Designing a minibinder for a Bacillus phage ABA sandwich domain protein

The binder covers an exposed strand edge, the loop that follows it and a neighboring helix on a phage ABA sandwich domain-containing protein from Bacillus. The starting design, 72 residues long, lays its second strand along that edge and its helix alongside. All structures and outcomes here come from computation, and none from experiment.

Target sequence: MKSSEVNKLIASTVLGYEVTEHFIVREGRRSGIPTYNNNLAHAWKVVEKMKDDYGFNFELSADSDHYLGYRCRFQLNEVNFSTTDEDPASAICIAALQAIKELRK

Starting binder: MKKKRRVTKLVFKIDDDDKELADAMFQLFLKISRELRERYERSGRRSKYSVSLRNFRKDGGFYLVLEVDTVN

Predicted structure:
Amino acid sequence: MKSSEVNKLIASTVLGYEVTEHFIVREGRRSGIPTYNNNLAHAWKVVEKMKDDYGFNFELSADSDHYLGYRCRFQLNEVNFSTTDEDPASAICIAALQAIKELRK
Amino acid sequence: MKKKRRVTKLVFKIDDDDKELADAMFQLFLKISRELRERYERSGRRSKYSVSLRNFRKDGGFYLVLEVDTVN
Repeated sequence: MKSSEVNKLIASTVLGYEVTEHFIVREGRRSGIPTYNNNLAHAWKVVEKMKDDYGFNFELSADSDHYLGYRCRFQLNEVNFSTTDEDPASAICIAALQAIKELRK
Repeated sequence: MKKKRRVTKLVFKIDDDDKELADAMFQLFLKISRELRERYERSGRRSKYSVSLRNFRKDGGFYLVLEVDTVN
């Protein structure tokens, strides 16, 4: 999945924004889609949303057996998804999308 | 040389509105993980480590936990 598609999906499916190909639309105004999967400040907003609106617990970890990457895990009841990525922002975003997809089944 | 293992655990109870502390712990996690990765690489993969940042709920409260485990 391309980086731009991940960011559009984060904006729409996790954060609940109306999203066009290039913009978030809010109250009739357009703004650019943040690079959630490549910017840790933006990715942290995803973690906050997962906690505040959906109730997910999270874990972000790195260890010497996986020193080339980070593991992000979201957990709520029976939903438990994790992803490893060299970029911690990407790990957060992909794990969040998987968890939300499963939650809405 | 005798190897020394160290485990450090920081636990904070987080009020729902205390986003500044949560962000600070996240930034600390990132800084520690980068430094430990650099040490691991410089040591020829001998300075083992793990670091995690997680949250959980207990007794109606939210907690943030930063845990660091190193072997020197």

Each round applies swaps to the best design so far and is compared with it. Residues belong to the binder unless marked as the target's.

Round 1. Q: What does p.Phe29Arg + p.Glu41Asn + p.Arg45Glu + p.Arg54Gly do? A: It ranks worse and is dropped. In the helix, Phe29 lies against target Leu60, Ser61 and Tyr70; arginine instead reaches backbone groups of the target's loop, and the binder moves. Positions 41 and 45 release target Tyr67, and Gly54 gives up target Glu59. The new hydrogen bonds apparently cannot replace the lost packing.

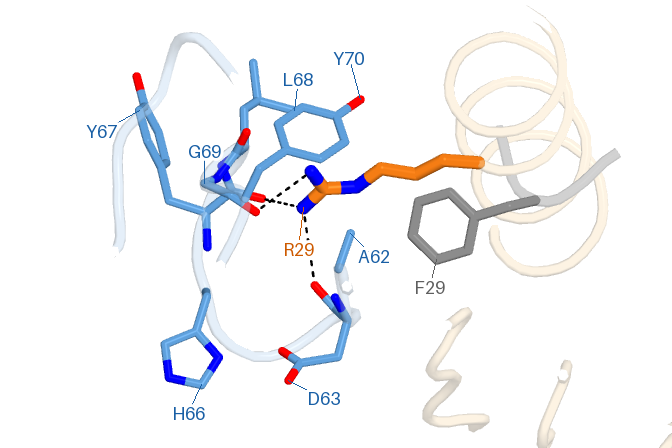
p.Phe29Arg near target Asp63, Tyr67 and Tyr70, with the old binder overlaid on the new pose, the old side chain gray, the new one orange and target residues blue. Each close-up shows one of several predicted models, with close polar atoms joined by dashes; the discussion ignores those that don't recur across predictions.

Round 2. Q: How does p.Phe26Tyr + p.Arg37His + p.Ser52Ala + p.Phe56Leu fare? A: It ranks about level and is not kept. Tyr26 retains phenylalanine's contacts with target Leu40, Trp44 and Leu60, adding a hydrogen bond to that Leu40's backbone. His37 loses arginine's hydrogen bond to the target's loop and salt bridge to target Glu86. Gains and losses may cancel.

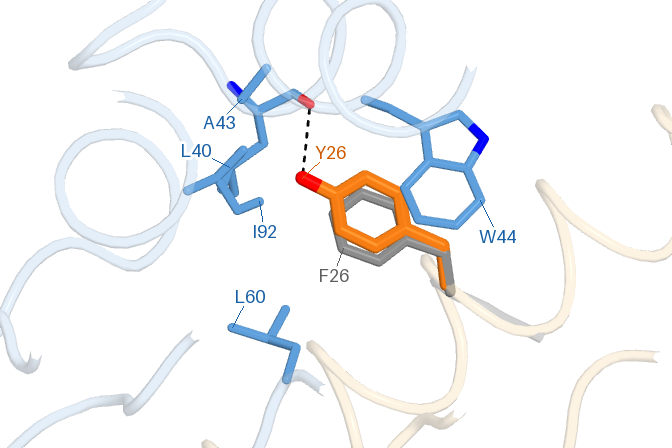
p.Phe26Tyr beside target Leu40, Trp44 and Leu60.

Round 3. Q: What follows from p.Ser33Ile + p.Arg37Val + p.Val51Leu + p.Ser52Tyr? A: A large predicted loss, so the start stays. Ile33 lacks serine's hydrogen bond to target Tyr70, and Val37 lets go of the target's loop. On the strand, Leu51 loses backbone pairing with target Ala62, while Tyr52 trades target Ser61 for Glu59. The binder shifts, perhaps because the bulkier strand cannot seat as before.

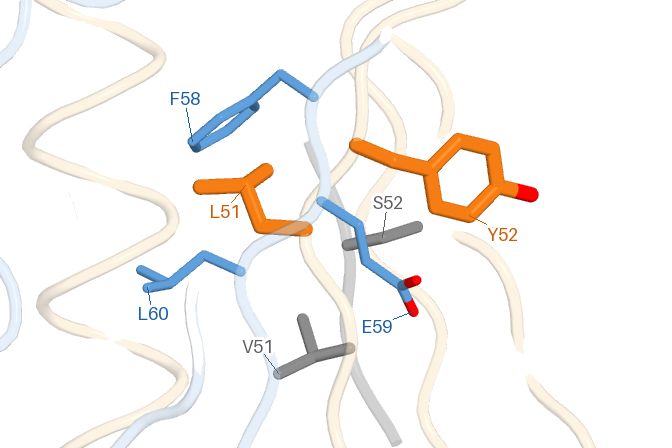
p.Val51Leu + p.Ser52Tyr near target Phe58, Glu59 and Leu60, with the old binder overlaid on the new pose.

Round 4. Q: What is the effect of p.Glu41Thr + p.Ser50Asp? A: The predicted effect is neutral, and neither swap stays. Thr41 leaves target Tyr67. Asp50 touches target Asp63 as serine does, but brings like charges together. A new salt bridge from Lys48 to target Asp65 may compensate.

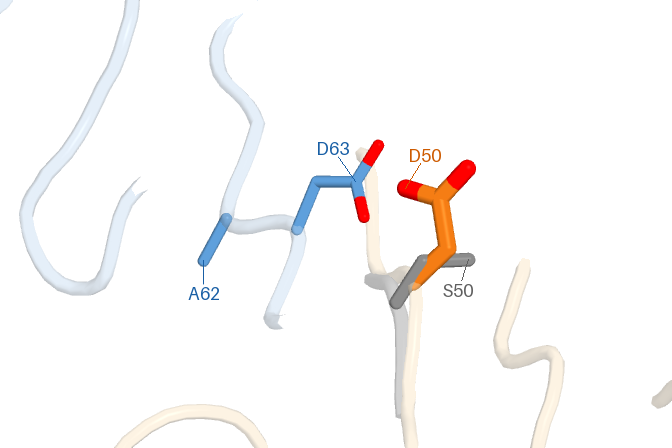
p.Ser50Asp beside target Ala62 and Asp63.

Round 5. Q: Where does p.Phe26Asp + p.Leu53Ile rank? A: About even with the start, which remains. Asp26 keeps target Trp44 but loses target Leu40 and Leu60. Ile53 preserves backbone pairing with target Leu60 and leans on it instead of target Phe58. The contacts do not explain why a charge is tolerated on this hydrophobic patch.

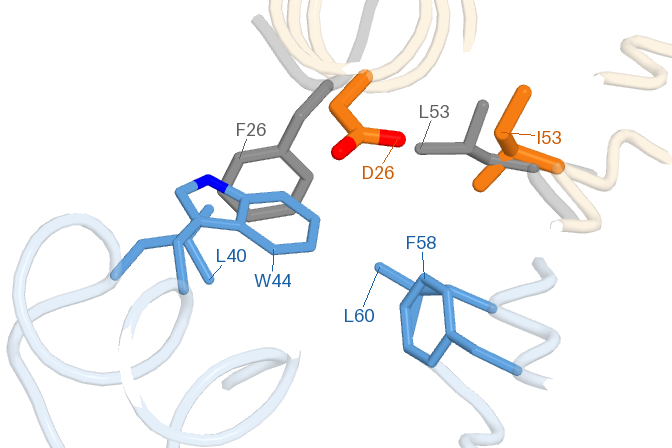
p.Leu53Ile + p.Phe26Asp with target Leu40, Trp44, Phe58 and Leu60.

Round 6. Q: What happens with p.Tyr49Leu + p.Val51Ala? A: The result is a much poorer predicted binder and is discarded. Both strand positions keep their backbone hydrogen bonds, but Leu49 loses the ring's packing against target Asp63 and Ser64, and Ala51 loses valine's against target Ala62. Backbone pairing alone seems insufficient here.

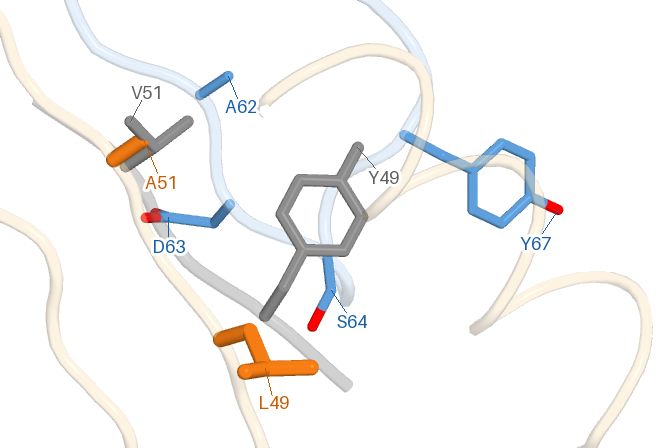
p.Tyr49Leu + p.Val51Ala beside target Ala62, Asp63 and Ser64.

Round 7. Q: How about p.Arg37Gly + p.Tyr49Phe + p.Val51Pro + p.Leu64Val? A: It ranks far worse and is dropped. No reliable binding arrangement emerges, so new contacts cannot be read. Proline lacks the backbone NH that Val51 can offer target Ala62, and glycine may loosen the helix. Both are plausible causes, but neither is isolated.

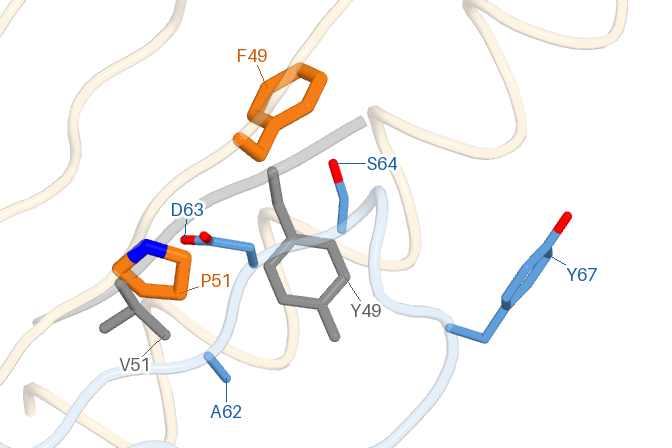
p.Tyr49Phe + p.Val51Pro with target Ala62, Asp63 and Ser64.

Round 8. Q: What does p.Tyr40Leu + p.Phe62Leu change? A: There is no clear predicted gain or loss, and the start stands. Leu40 still meets target Ser64 and Tyr67, without tyrosine's hydrogen bond. On the third strand, Leu62 only grazes target Lys51, which phenylalanine rests against. Neither ring appears essential.

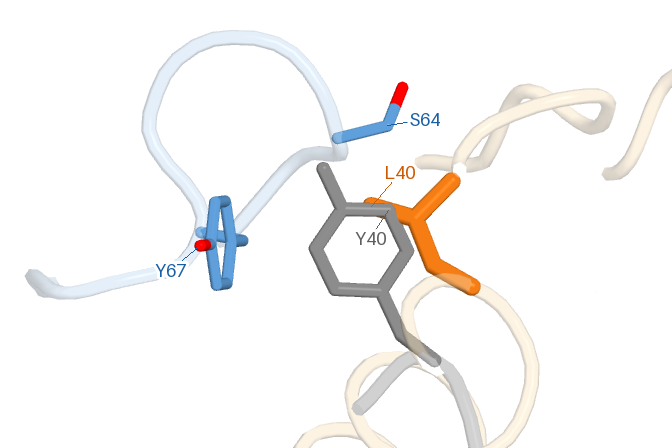
p.Tyr40Leu next to target Ser64 and Tyr67.

Round 9. Q: How does p.Arg37Ala + p.Leu53Met compare? A: It ranks much the same and is set aside. Ala37 gives up arginine's hydrogen bond and salt bridge, suggesting that these are dispensable. Met53 loses target Phe58 but remains paired with the backbone of target Leu60.

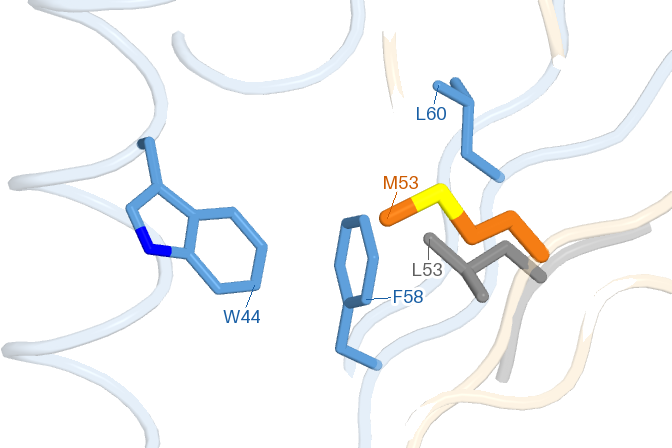
p.Leu53Met near target Trp44, Phe58 and Leu60.

Round 10. Q: What comes of p.Phe29Leu + p.Leu30Arg + p.Arg37Ile + p.Tyr49Ile? A: The set is computed to be strongly unfavorable and is rejected. Leu29 loses its hold on the target, Arg30 moves from target Leu40 to Ala62 and Tyr70, and Ile37 touches target Ser64 instead of Tyr67 and Leu68. Ile49 keeps only backbone bonds. The binder is displaced, plausibly for want of the two rings.

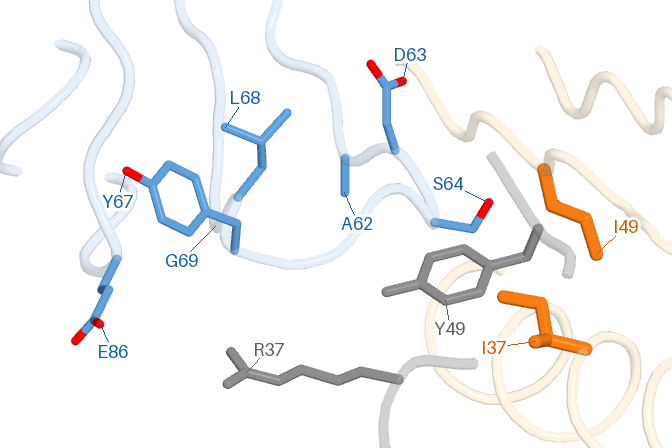
p.Tyr49Ile + p.Arg37Ile near target Asp63, Ser64, Tyr67 and Leu68.

Round 11. Q: What happens with p.Asn55Phe + p.Arg57Glu? A: It is a better predicted binder, and both swaps carry forward. Asn55 touches only target Phe58. Phenylalanine keeps that backbone pairing and also reaches target Trp44, Val47 and Lys51, whose largely nonpolar side chains suit a ring. Glu57 loses arginine's hydrogen bond to target Gly55. The added packing is the likelier cause, though the swaps are not separated.

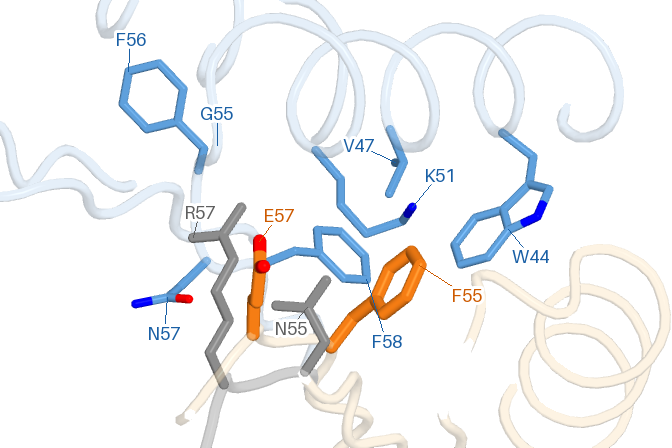
p.Asn55Phe + p.Arg57Glu among target Trp44, Val47, Lys51 and Phe58.

Round 12. Q: How does p.Lys3Arg + p.Asp23Val + p.Ser33Val + p.Tyr49Phe fare? A: The predicted effect is positive, and all four swaps are kept. Asp23 only brushes target Trp44, whereas valine settles against target Ala41. Val33 exchanges serine's hydrogen bond for nonpolar contact with target Ala62 and Tyr70. Phe49 preserves the ring and the pairing with target Ser64, while position 3 stays off the interface. A more hydrophobic helix face may be what helps.

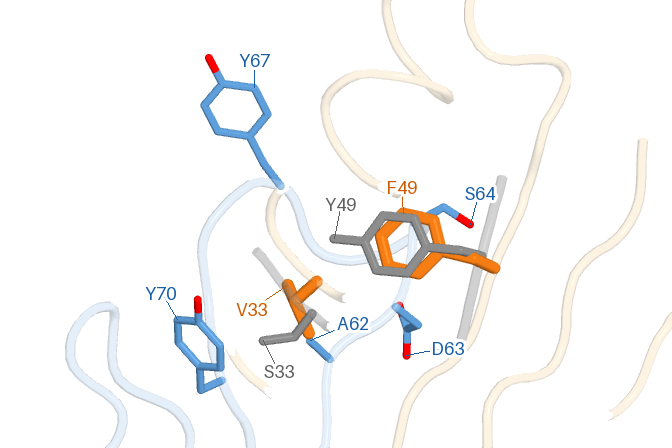
p.Tyr49Phe + p.Ser33Val beside target Ala62, Ser64 and Tyr70.

Round 13. Q: What does p.Leu30Gln + p.Tyr40Phe + p.Glu57Arg + p.Leu64Arg do? A: It brings a predicted loss, so the round 12 design stays. Gln30 keeps target Leu40 but loses target Tyr70, and Arg57 leaves target Lys51. Arg64 trades contact with target Trp44 for a salt bridge to target Glu48. Phe40 adds target Tyr67, but the lost nonpolar contacts may matter more.

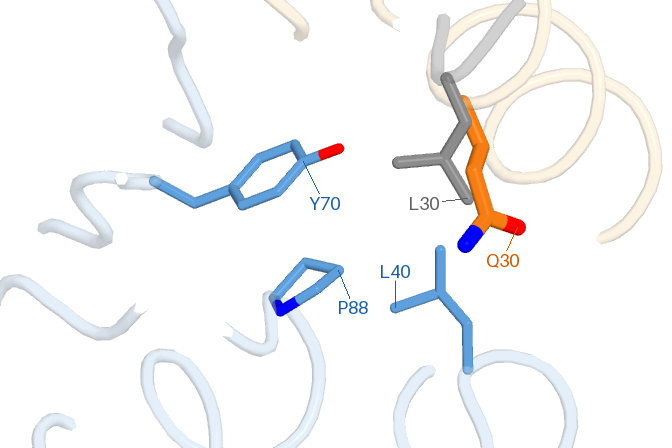
p.Leu30Gln near target Leu40, Tyr70 and Pro88.

Round 14. Q: Where does p.Val23Leu + p.Phe26Thr + p.Arg37Val + p.Phe49Asp rank? A: Far worse, and it is dropped. The binder cannot be placed with confidence. The swaps remove the ring spanning target Leu40, Trp44, Phe58, Leu60 and Ile92, and put an acid where Phe49 meets target Asp63. Either could contribute, as could valine's poor helix preference at position 37.

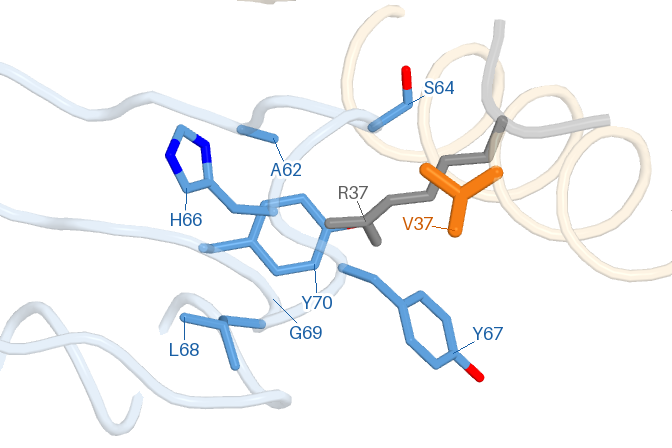
p.Arg37Val near target Tyr67, Leu68 and Gly69.

Round 15. Q: What follows from p.Arg6Lys + p.Phe26Leu + p.Lys48Leu + p.Glu57Met? A: A large predicted loss, and nothing is kept. Leu26 holds target Leu40 and Leu60 but loses target Trp44, Phe58 and Ile92. Leu48 releases target Ser64, Met57 adds target Phe58, and the binder repositions. Since Asp26 is tolerated in round 5, the missing ring may not be the whole explanation.

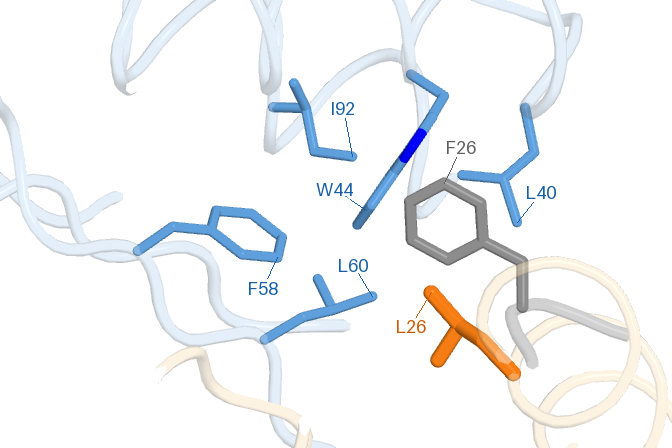
p.Phe26Leu with target Leu40, Trp44, Phe58, Leu60 and Ile92.

Round 16. Q: How does p.Phe26Tyr + p.Leu53Gln compare? A: It is computed to be unfavorable and is discarded. Tyr26 again bonds to the backbone of target Leu40 but loses target Phe58. Gln53 keeps its pairing with target Leu60. Tyrosine is tolerated in round 2, as are nonpolar replacements at 53 elsewhere, so polar glutamine is the more likely cause.

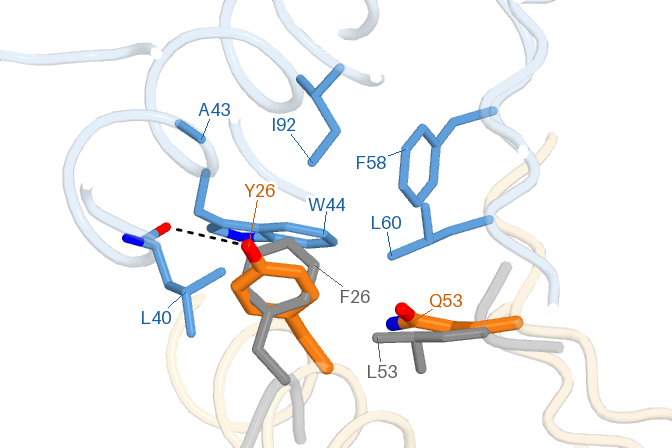
p.Phe26Tyr + p.Leu53Gln near target Leu40, Trp44, Phe58 and Leu60.

Round 17. Q: What is the effect of p.Lys19Val + p.Arg54Val + p.Phe55Leu + p.Phe62Asp? A: It ranks about level and is not adopted. Leu55 retains phenylalanine's contacts except target Val47, suggesting that another hydrophobic side chain can serve. Asp62 forms a salt bridge with target Lys51 but approaches the like-charged target Asp52. Val19 loses target Trp44, and Val54 still touches target Glu59.

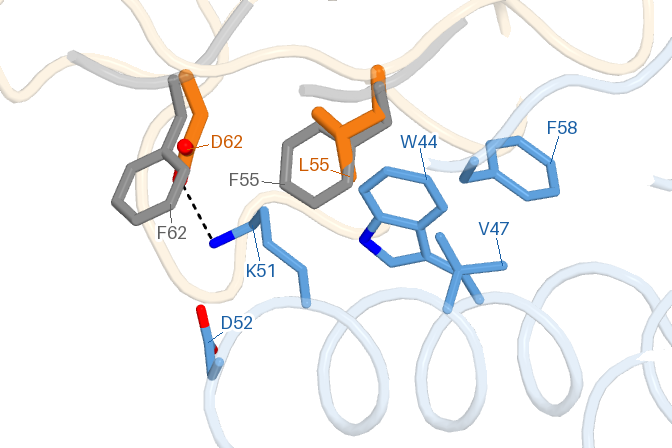
p.Phe55Leu + p.Phe62Asp beside target Trp44, Lys51, Asp52 and Phe58.

Round 18. Q: What comes of p.Ser52Phe + p.Arg54Tyr? A: The predicted effect is strongly negative, and both swaps are dropped. Tyr54 maintains contact with target Glu59, but Phe52 loses it and only skims target Ala62. Together with round 3, this suggests that position 52 accommodates a ring poorly.

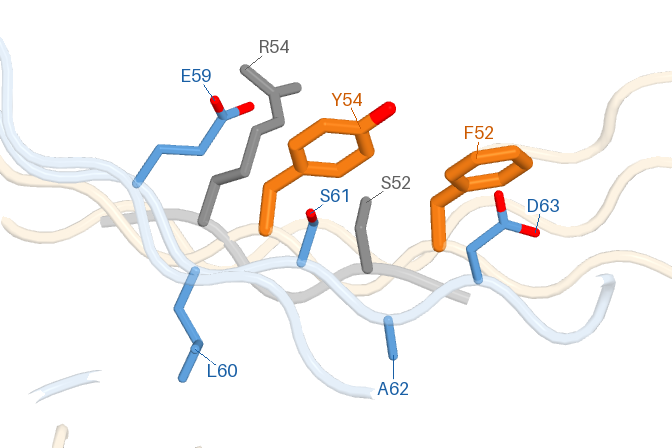
p.Ser52Phe + p.Arg54Tyr near target Glu59, Ser61 and Ala62, with the old binder overlaid on the new pose.

The best design overall is that of round 12, carrying p.Lys3Arg + p.Asp23Val + p.Ser33Val + p.Tyr49Phe + p.Asn55Phe + p.Arg57Glu. It ranks better than the start, and its interface is predicted with confidence.

Final binder: MKRKRRVTKLVFKIDDDDKELAVAMFQLFLKIVRELRERYERSGRRSKFSVSLRFFEKDGGFYLVLEVDTVN

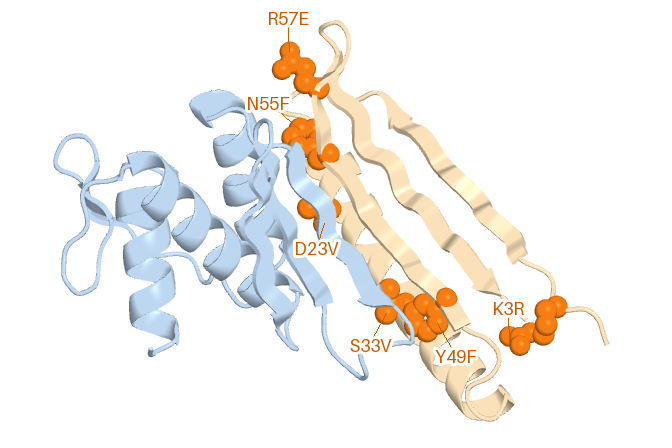
The final complex, with the target pale blue, the binder pale orange and side chains that differ from the start as orange spheres.

For this target, the predictions favor a strand whose positions 49, 51, 53 and 55 pair with the backbone of target Ser64, Ala62, Leu60 and Phe58. They favor a ring at 49, valine at 51, a small residue at 52, a nonpolar one at 53, and phenylalanine or leucine at 55 facing target Trp44 and Lys51.

On the helix, they favor a hydrophobic face: Val23 against target Ala41, Phe26 across target Leu40, Trp44 and Leu60, and Phe29, Leu30 and Val33 around target Tyr70. Position 37 tolerates losing its arginine to alanine or histidine.

The predictions argue against replacing Val51 or Phe29, placing a ring at 52, removing the ring at 49, or making 30 or 53 polar. Because swaps always come in groups, these preferences remain inferences.